# A nanobody interface on the terminase large subunit

The target is the terminase large subunit, a protein that helps package viral DNA into capsids. Its site combines helices, short strands and loops, offering both nonpolar patches and charged side chains. All structures and outcomes described here are computed predictions rather than measurements.

Target sequence, possibly a single domain: MNEWLDDVDIARYEDLYKTNPRRARIVCDGDWGVAEGLVFDNFEVKEFDWLKVFKRTQEKAHGSDFGFTHDPTTLISTVVDIKNKELWIYDEHYEKGMLTDEIYQMYVDKGYKDALIVADSAEKRLIAEIKRKGIPNIKPSIKGQGSIMQGVQFIQGFKIYVHPTCVHTIEELNTYTFDQDKEGNWLNQPIDRNNHLLDGLRYSLERFHLPHKQTKTNVRKNISTIKSMGL

Starting nanobody: QGQLVESGGGLVQPGGSLRLSCADAGDTFSIYFMAWYRQAPGKERELVARISNKKKTNYADFVKGRFTISRDNAKSTLYLQMNSLKPEDTAMYYCARLFRVSMGAYLPYWGQGTRVTVSA

Structure prediction before any mutation:
Amino acid sequence: MNEWLDDVDIARYEDLYKTNPRRARIVCDGDWGVAEGLVFDNFEVKEFDWLKVFKRTQEKAHGSDFGFTHDPTTLISTVVDIKNKELWIYDEHYEKGMLTDEIYQMYVDKGYKDALIVADSAEKRLIAEIKRKGIPNIKPSIKGQGSIMQGVQFIQGFKIYVHPTCVHTIEELNTYTFDQDKEGNWLNQPIDRNNHLLDGLRYSLERFHLPHKQTKTNVRKNISTIKSMGL
Amino acid sequence: QGQLVESGGGLVQPGGSLRLSCADAGDTFSIYFMAWYRQAPGKERELVARISNKKKTNYADFVKGRFTISRDNAKSTLYLQMNSLKPEDTAMYYCARLFRVSMGAYLPYWGQGTRVTVSA
Repeated sequence: MNEWLDDVDIARYEDLYKTNPRRARIVCDGDWGVAEGLVFDNFEVKEFDWLKVFKRTQEKAHGSDFGFTHDPTTLISTVVDIKNKELWIYDEHYEKGMLTDEIYQMYVDKGYKDALIVADSAEKRLIAEIKRKGIPNIKPSIKGQGSIMQGVQFIQGFKIYVHPTCVHTIEELNTYTFDQDKEGNWLNQPIDRNNHLLDGLRYSLERFHLPHKQTKTNVRKNISTIKSMGL
Repeated sequence: QGQLVESGGGLVQPGGSLRLSCADAGDTFSIYFMAWYRQAPGKERELVARISNKKKTNYADFVKGRFTISRDNAKSTLYLQMNSLKPEDTAMYYCARLFRVSMGAYLPYWGQGTRVTVSA
């Protein structure tokens, strides 16, 4: 049975994310939301201390997508709990028009200078320049014949918790749908928009589900070694 | 993150009609569930009607068939047709974009509102 949200402490968008997102009353409306084609529908916005979650899981993931004029450059940071199938999204960056130096400085300012960051492999030159500036563990995403849906299906197996400060991630979660044909039938592929942070998330999680080639440096061991806060 | 801008409020006699409009400046209007809320002086803000992105509708009990919510996704505009208005309908009316925050739970993001006064 559906219940309306009128008993909830209803607040303006800004007040929601600043004061009390957990006070929202649950309205069960399977006919409305879940059936309307969201790619990731198992998520909850809540405040949490990511360090406490990280102490339990010992796994973090950082992903980036790069844009400039029309698309933002993004960073999304997640504590990953493989055992309990939870993703705890705790930090984001979302900004158009970033130059290489500004992207580097953003990573440094967030304390991610030494973190493993997986970024869109279409931008190998930019990745190389950022690495040379001082982000030694930035890596391209894995180019493969696997569909975007393999990464999507992996994420769909998780409960997603999103910190309220990740407002652009919350907006993407609300707007990232499967594509439709002209008759309104949902297709088995996501739209190619509203996905700049969520593509970053998908890149950041590749090492947990995709096969990888051995490299001269063992990337998975390096990730394991730098599980700390990127210090 | 487009603003919501309501219009169409005003003074009307009991039994009259008004049509409220809400323009969404963002490019994601067609994806969101939308709603109208109202707040009478000294009262809490309450849901009036909501409409899904596939135009399924739901109304508060006090509406009793007098109001109709609709949307035009091509124009990114939400509407509330209000008929048979009563003095009790006097309130500030708010357009809202419904933000899903968990399974089955939505919180509104709303604009500045438009005033409706129904005066005998």

Residues are numbered sequentially along each chain, without an antibody numbering scheme. The binder's three variable loops are CDR1, CDR2 and CDR3, and each variant is made from the best design so far.

## The middle of CDR3 and the CDR2 contact

The first edit is V101N, in CDR3. The original valine rests against target Val45, and their backbones share a hydrogen bond. In this binder, V101N is predicted to reduce binding sharply. The variant cannot be placed reliably on the target, so its contacts are unknown. A polar amide probably suits this nonpolar spot poorly.

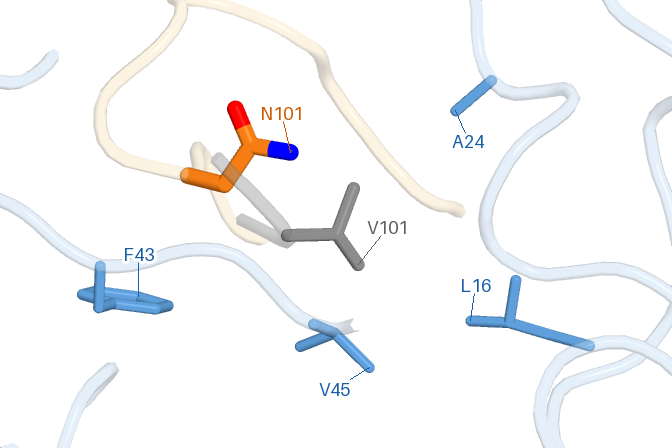
V101N is overlaid on the starting pose, with the old side chain gray, the new one orange, and target Leu16, Ala24, Phe43 and Val45 blue. These views use one predicted model apiece and draw its polar contacts as dashes; the text goes by what most predictions agree on, which may be fewer bonds.

A105R replaces a CDR3 alanine that touches target Ile26. The variant is predicted to bind about as strongly as the starting design and is not kept. Arginine still meets Ile26, but the binder shifts: its Phe99 gains target Leu16 while its Asn58 loses target Trp32. These changes may roughly cancel.

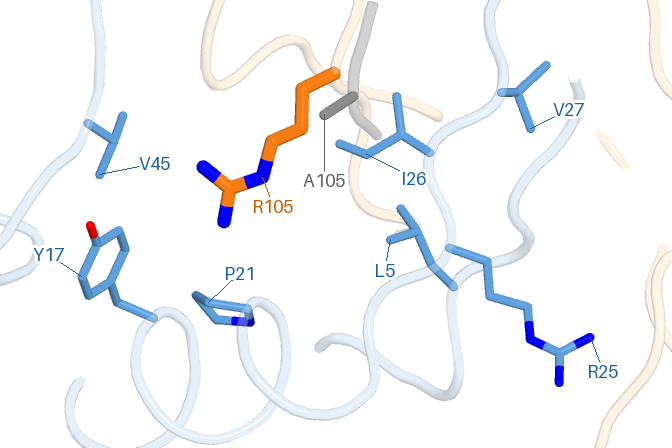
A105R is shown near target Arg25, Ile26 and Val27.

In CDR2, S52I replaces a serine lying against target Trp32. Relative to the starting design, the edit makes the modelled interaction weaker. No dependable pose emerges, but a branched isoleucine may be too bulky beside the tryptophan ring. Serine stays.

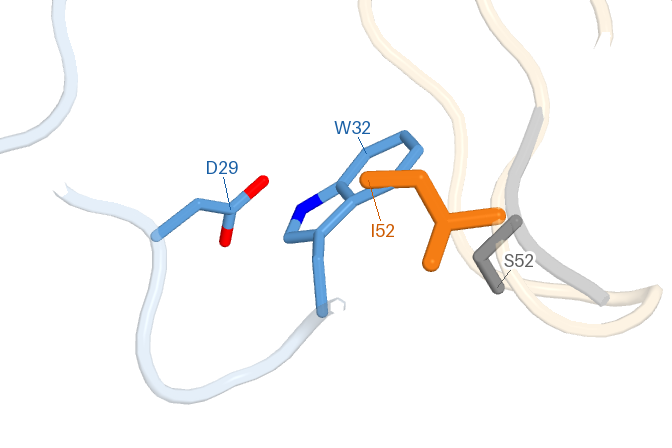
S52I is overlaid on the starting pose beside target Asp29 and Trp32.

M103R changes a CDR3 methionine that only grazes target Asp41, Asn42 and Phe43. Bearing this substitution, the binder is expected to bind far more strongly. Arginine forms a salt bridge with Asp41 and lies against Asn42. The pose also shifts, adding hydrogen bonds from binder Gln1 to target Glu171 and from binder Lys54 to the backbone of target Gly184. Pairing opposite charges probably drives the gain, and M103R is carried forward.

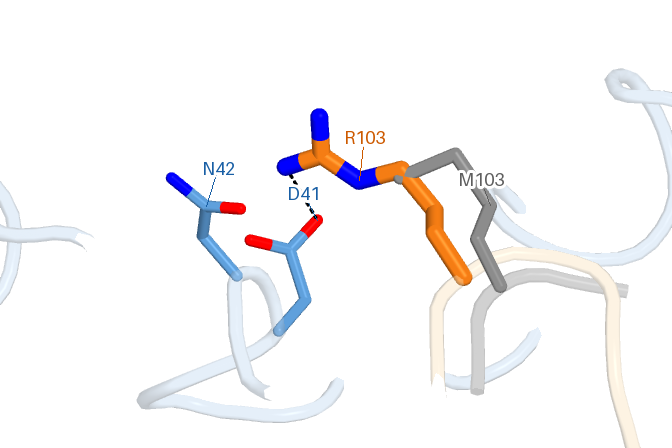
M103R is shown with target Asp41 and Asn42.

## The flanks of CDR3

Y106W enlarges a tyrosine that contacts target Cys28 and hydrogen-bonds to target Glu36. In this binder, the edit greatly reduces predicted binding, and the pose becomes uncertain. Tryptophan lacks the tyrosine hydroxyl and needs more room, either of which could explain the loss. Tyrosine stays.

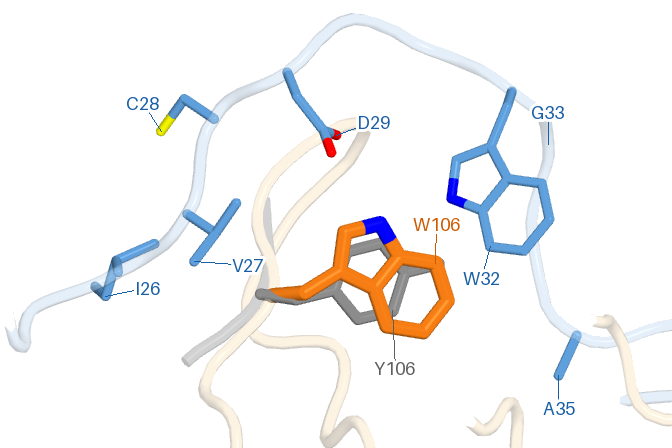
Y106W is shown among target Ile26, Cys28, Trp32 and Ala35.

L98F replaces a leucine in faint contact with target Ile26. The variant is predicted to bind far less strongly than the best design so far and is set aside. Phenylalanine reaches target Val27, and binder Arg100 gains a salt bridge with target Asp41. However, the binder moves, and its Gln1 and Lys54 lose their hydrogen bonds to target Glu171 and Gly184. The ring seems to fit only at the expense of contacts elsewhere.

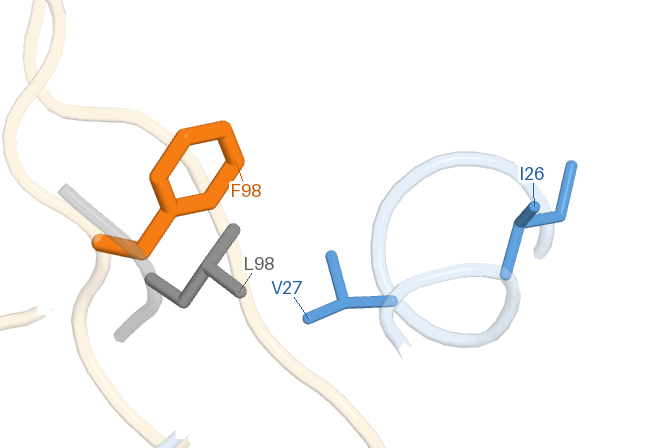
L98F is shown beside target Ile26 and Val27.

## CDR1 and the neighbouring loops

I31F changes a CDR1 isoleucine that sits against target Thr175. Relative to the best design so far, the edit makes the predicted interaction stronger. Phenylalanine keeps that contact and extends to target Ile191 and Arg193, while binder Leu107 gains target Arg25. The broad ring probably covers surface that isoleucine cannot reach. I31F is carried forward alongside M103R.

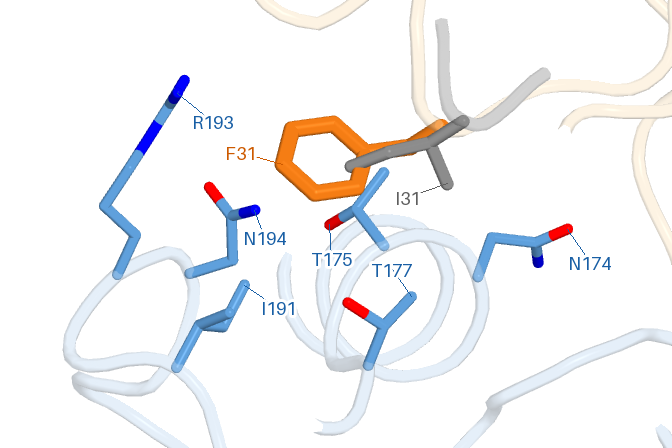
I31F is shown with target Thr175, Thr177, Ile191 and Arg193.

The next variant combines N58Y in CDR2 with V101K in CDR3. Binder Asn58 touches target Trp32, and binder Val101 pairs with target Val45. Bearing both substitutions, the binder is predicted to bind less strongly, so neither is kept. The tyrosine makes no lasting contact. The lysine preserves the backbone pairing and adds a salt bridge with target Glu44, but binder Ser52 and Arg100 lose packing. A new salt bridge therefore guarantees no gain, although the effects of the two edits cannot be separated.

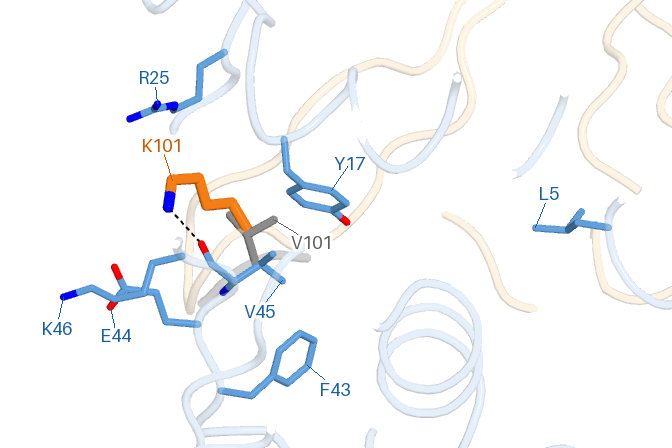
V101K is shown near target Tyr17, Glu44 and Val45.

F33Y and R103G together alter a CDR1 phenylalanine resting on target Trp32 and the arginine paired with target Asp41. In this binder, the pair severely reduces computed binding, leaves no reliable pose and is dropped. Glycine cannot form the salt bridge and may loosen CDR3, though the added tyrosine hydroxyl could also contribute.

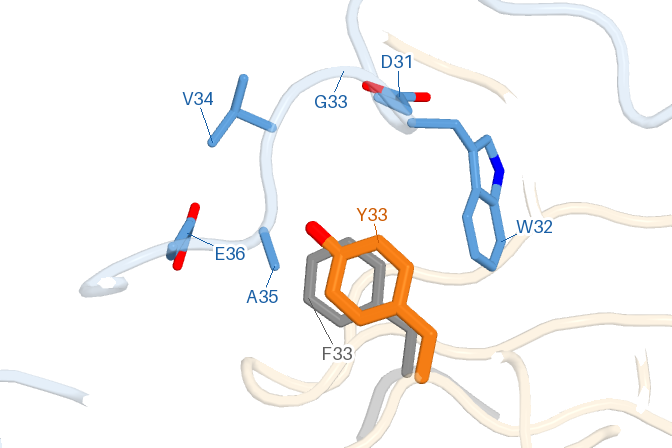
F33Y is shown beside target Trp32, Ala35 and Glu36.

Y32H replaces a CDR1 tyrosine lying across target Asn174 and Thr175. The variant is expected to bind less strongly than the best design so far. Histidine keeps Thr175 and hydrogen-bonds to target Glu171, but loses Asn174. The new bond apparently does not make up for the larger ring's packing, and tyrosine stays.

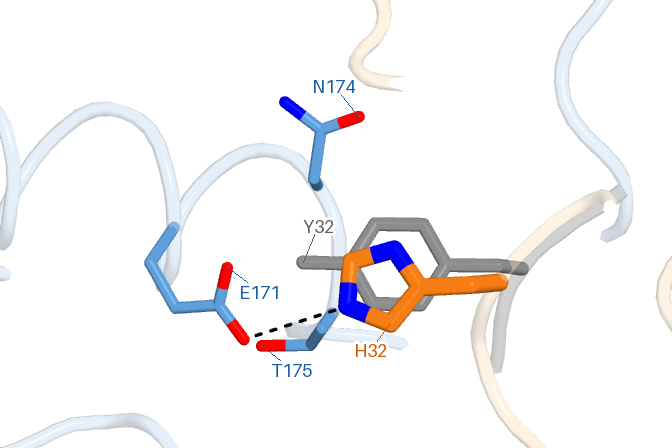
Y32H is shown with target Glu171, Asn174 and Thr175.

R103N changes only the CDR3 arginine that engages target Asp41 and Asn42. Relative to the best design so far, it makes the modelled interaction much weaker. Asparagine merely brushes target Val34 and Phe43, and the salt bridge disappears, as does a hydrogen bond from binder Lys54 to target Gln180. Together with the methionine comparison, this suggests that the position needs reach and positive charge. Arginine stays.

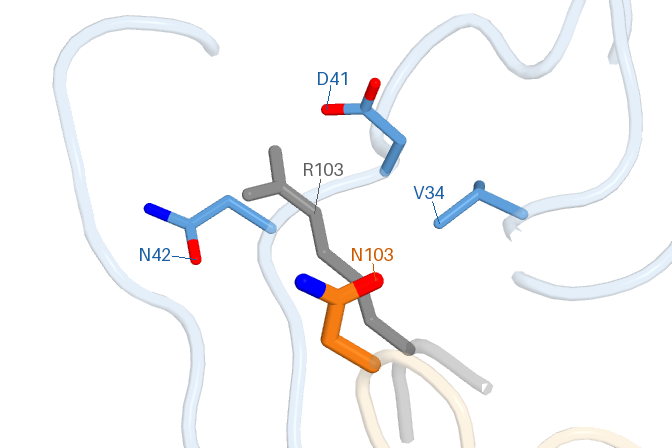
R103N is shown near target Val34, Asp41 and Asn42.

## The edges of CDR2 and CDR3

K56W replaces a CDR2 lysine that has only slight contact with target Trp32. Bearing this substitution, the binder has essentially unchanged predicted strength, so lysine stays. The new ring spreads over target Asp31, Trp32 and Ala35. These added contacts do not explain the lack of benefit.

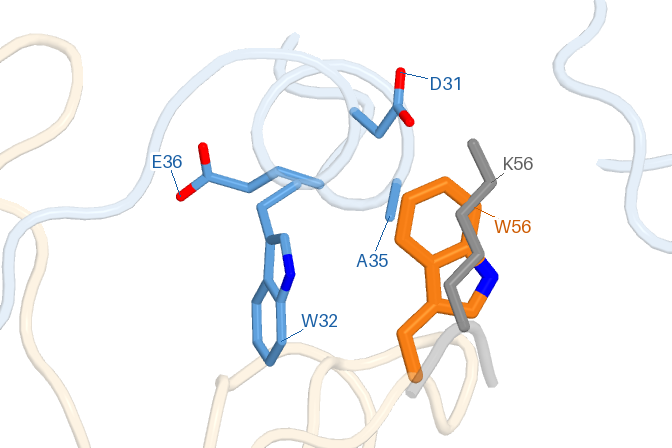
K56W is shown with target Asp31, Trp32, Ala35 and Glu36.

K56H changes the same lysine, this time with P108Q, which replaces a CDR3 proline skimming target Leu16 and Ala24. In this binder, the pair is predicted to reduce binding greatly and is not kept. There is no trustworthy pose to inspect. Proline may help hold the loop in shape, but neither edit is tested alone.

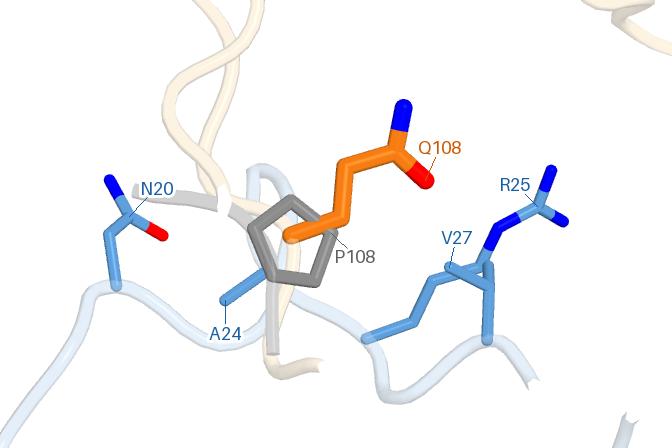
P108Q is shown near target Asn20, Ala24, Arg25 and Val27.

## Packing along CDR3 and CDR1

F99I and A105T both lie in CDR3, where the phenylalanine contacts target Tyr13 and the alanine now only grazes target Ile26. The variant is predicted to bind more strongly than the best design so far. Isoleucine meets target Tyr13 and Tyr17, and threonine meets target Arg25. Binder Arg97 gains a hydrogen bond to Tyr13 and binder Val101 reaches Tyr17, although binder Arg103 loses its packing against target Asn42. The loop may sit more snugly against the target helix. Both edits are carried forward, with neither credited alone.

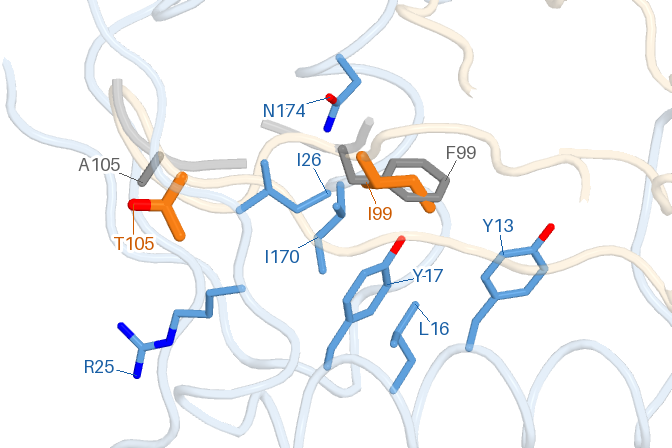
F99I and A105T are shown with target Tyr13, Tyr17, Arg25 and Ile26.

D27E and F33P both change CDR1. The aspartate's backbone hydrogen-bonds to target Arg193, while the phenylalanine lies against target Trp32 and Ala35. Relative to the best design so far, the pair leaves the predicted interaction about the same and is not adopted. Glutamate keeps the backbone bond but approaches the like-charged target Glu3, and proline scarcely reaches Trp32. The contacts do not explain this tolerance, which suggests that an aromatic ring at binder position 33 is dispensable in this pairing.

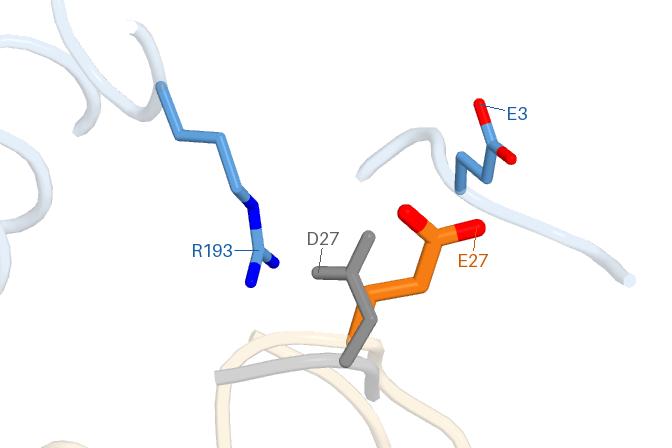
D27E is shown with target Glu3 and Arg193.

V101L lengthens the CDR3 valine, which now touches target Tyr17 and Val45. Bearing this substitution, the binder is expected to bind with about the same strength, and valine stays. Leucine preserves both contacts and the backbone bond. Binder Arg103 regains target Asn42, while binder Gln1 and Arg97 lose hydrogen bonds. Either aliphatic side chain appears to suit this spot.

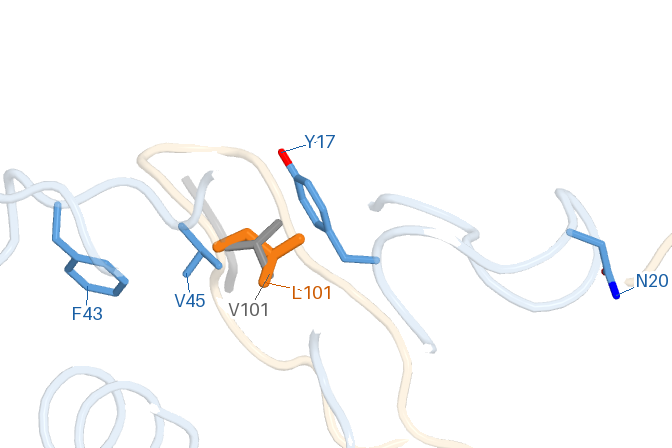
V101L is shown among target Tyr17, Asn20, Phe43 and Val45.

## The whole interface

The best design overall carries I31F, F99I, M103R and A105T. It is predicted to bind far more strongly than the starting nanobody, and its interface is modelled with confidence.

Final sequence: QGQLVESGGGLVQPGGSLRLSCADAGDTFSFYFMAWYRQAPGKERELVARISNKKKTNYADFVKGRFTISRDNAKSTLYLQMNSLKPEDTAMYYCARLIRVSRGTYLPYWGQGTRVTVSA

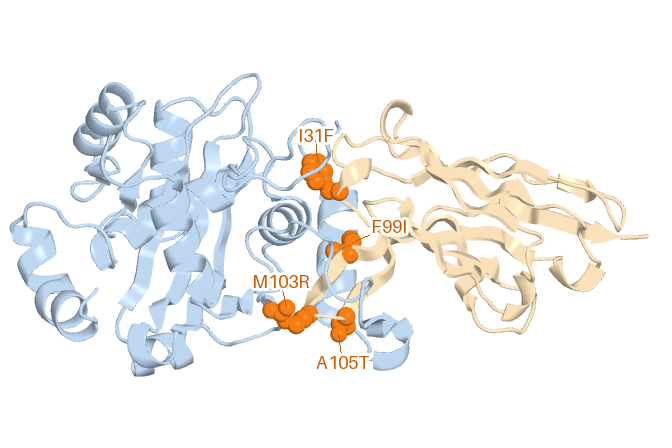
The final complex shows the target in pale blue and the binder in pale orange, with the side chains changed by I31F, F99I, M103R and A105T as orange spheres.

Against this target, the predictions favor an interface built around CDR3. Binder position 103 prefers a long, positive arginine that reaches target Asp41. Position 101 takes valine or leucine, with its backbone paired to target Val45. Isoleucine at 99 and threonine at 105 are favored as a pair. In CDR1, phenylalanine at 31 and tyrosine at 32 cover the surface around target Thr175.

The predictions disfavor the bulkier replacements tried for binder Ser52, Leu98 and Tyr106, asparagine at 101 or 103, and histidine at 32. Keeping binder Pro108 is prudent, though its role is not isolated. Extra contact alone, as with tryptophan at 56, brings no predicted gain, so each new interaction should be weighed against what the rest of the interface gives up.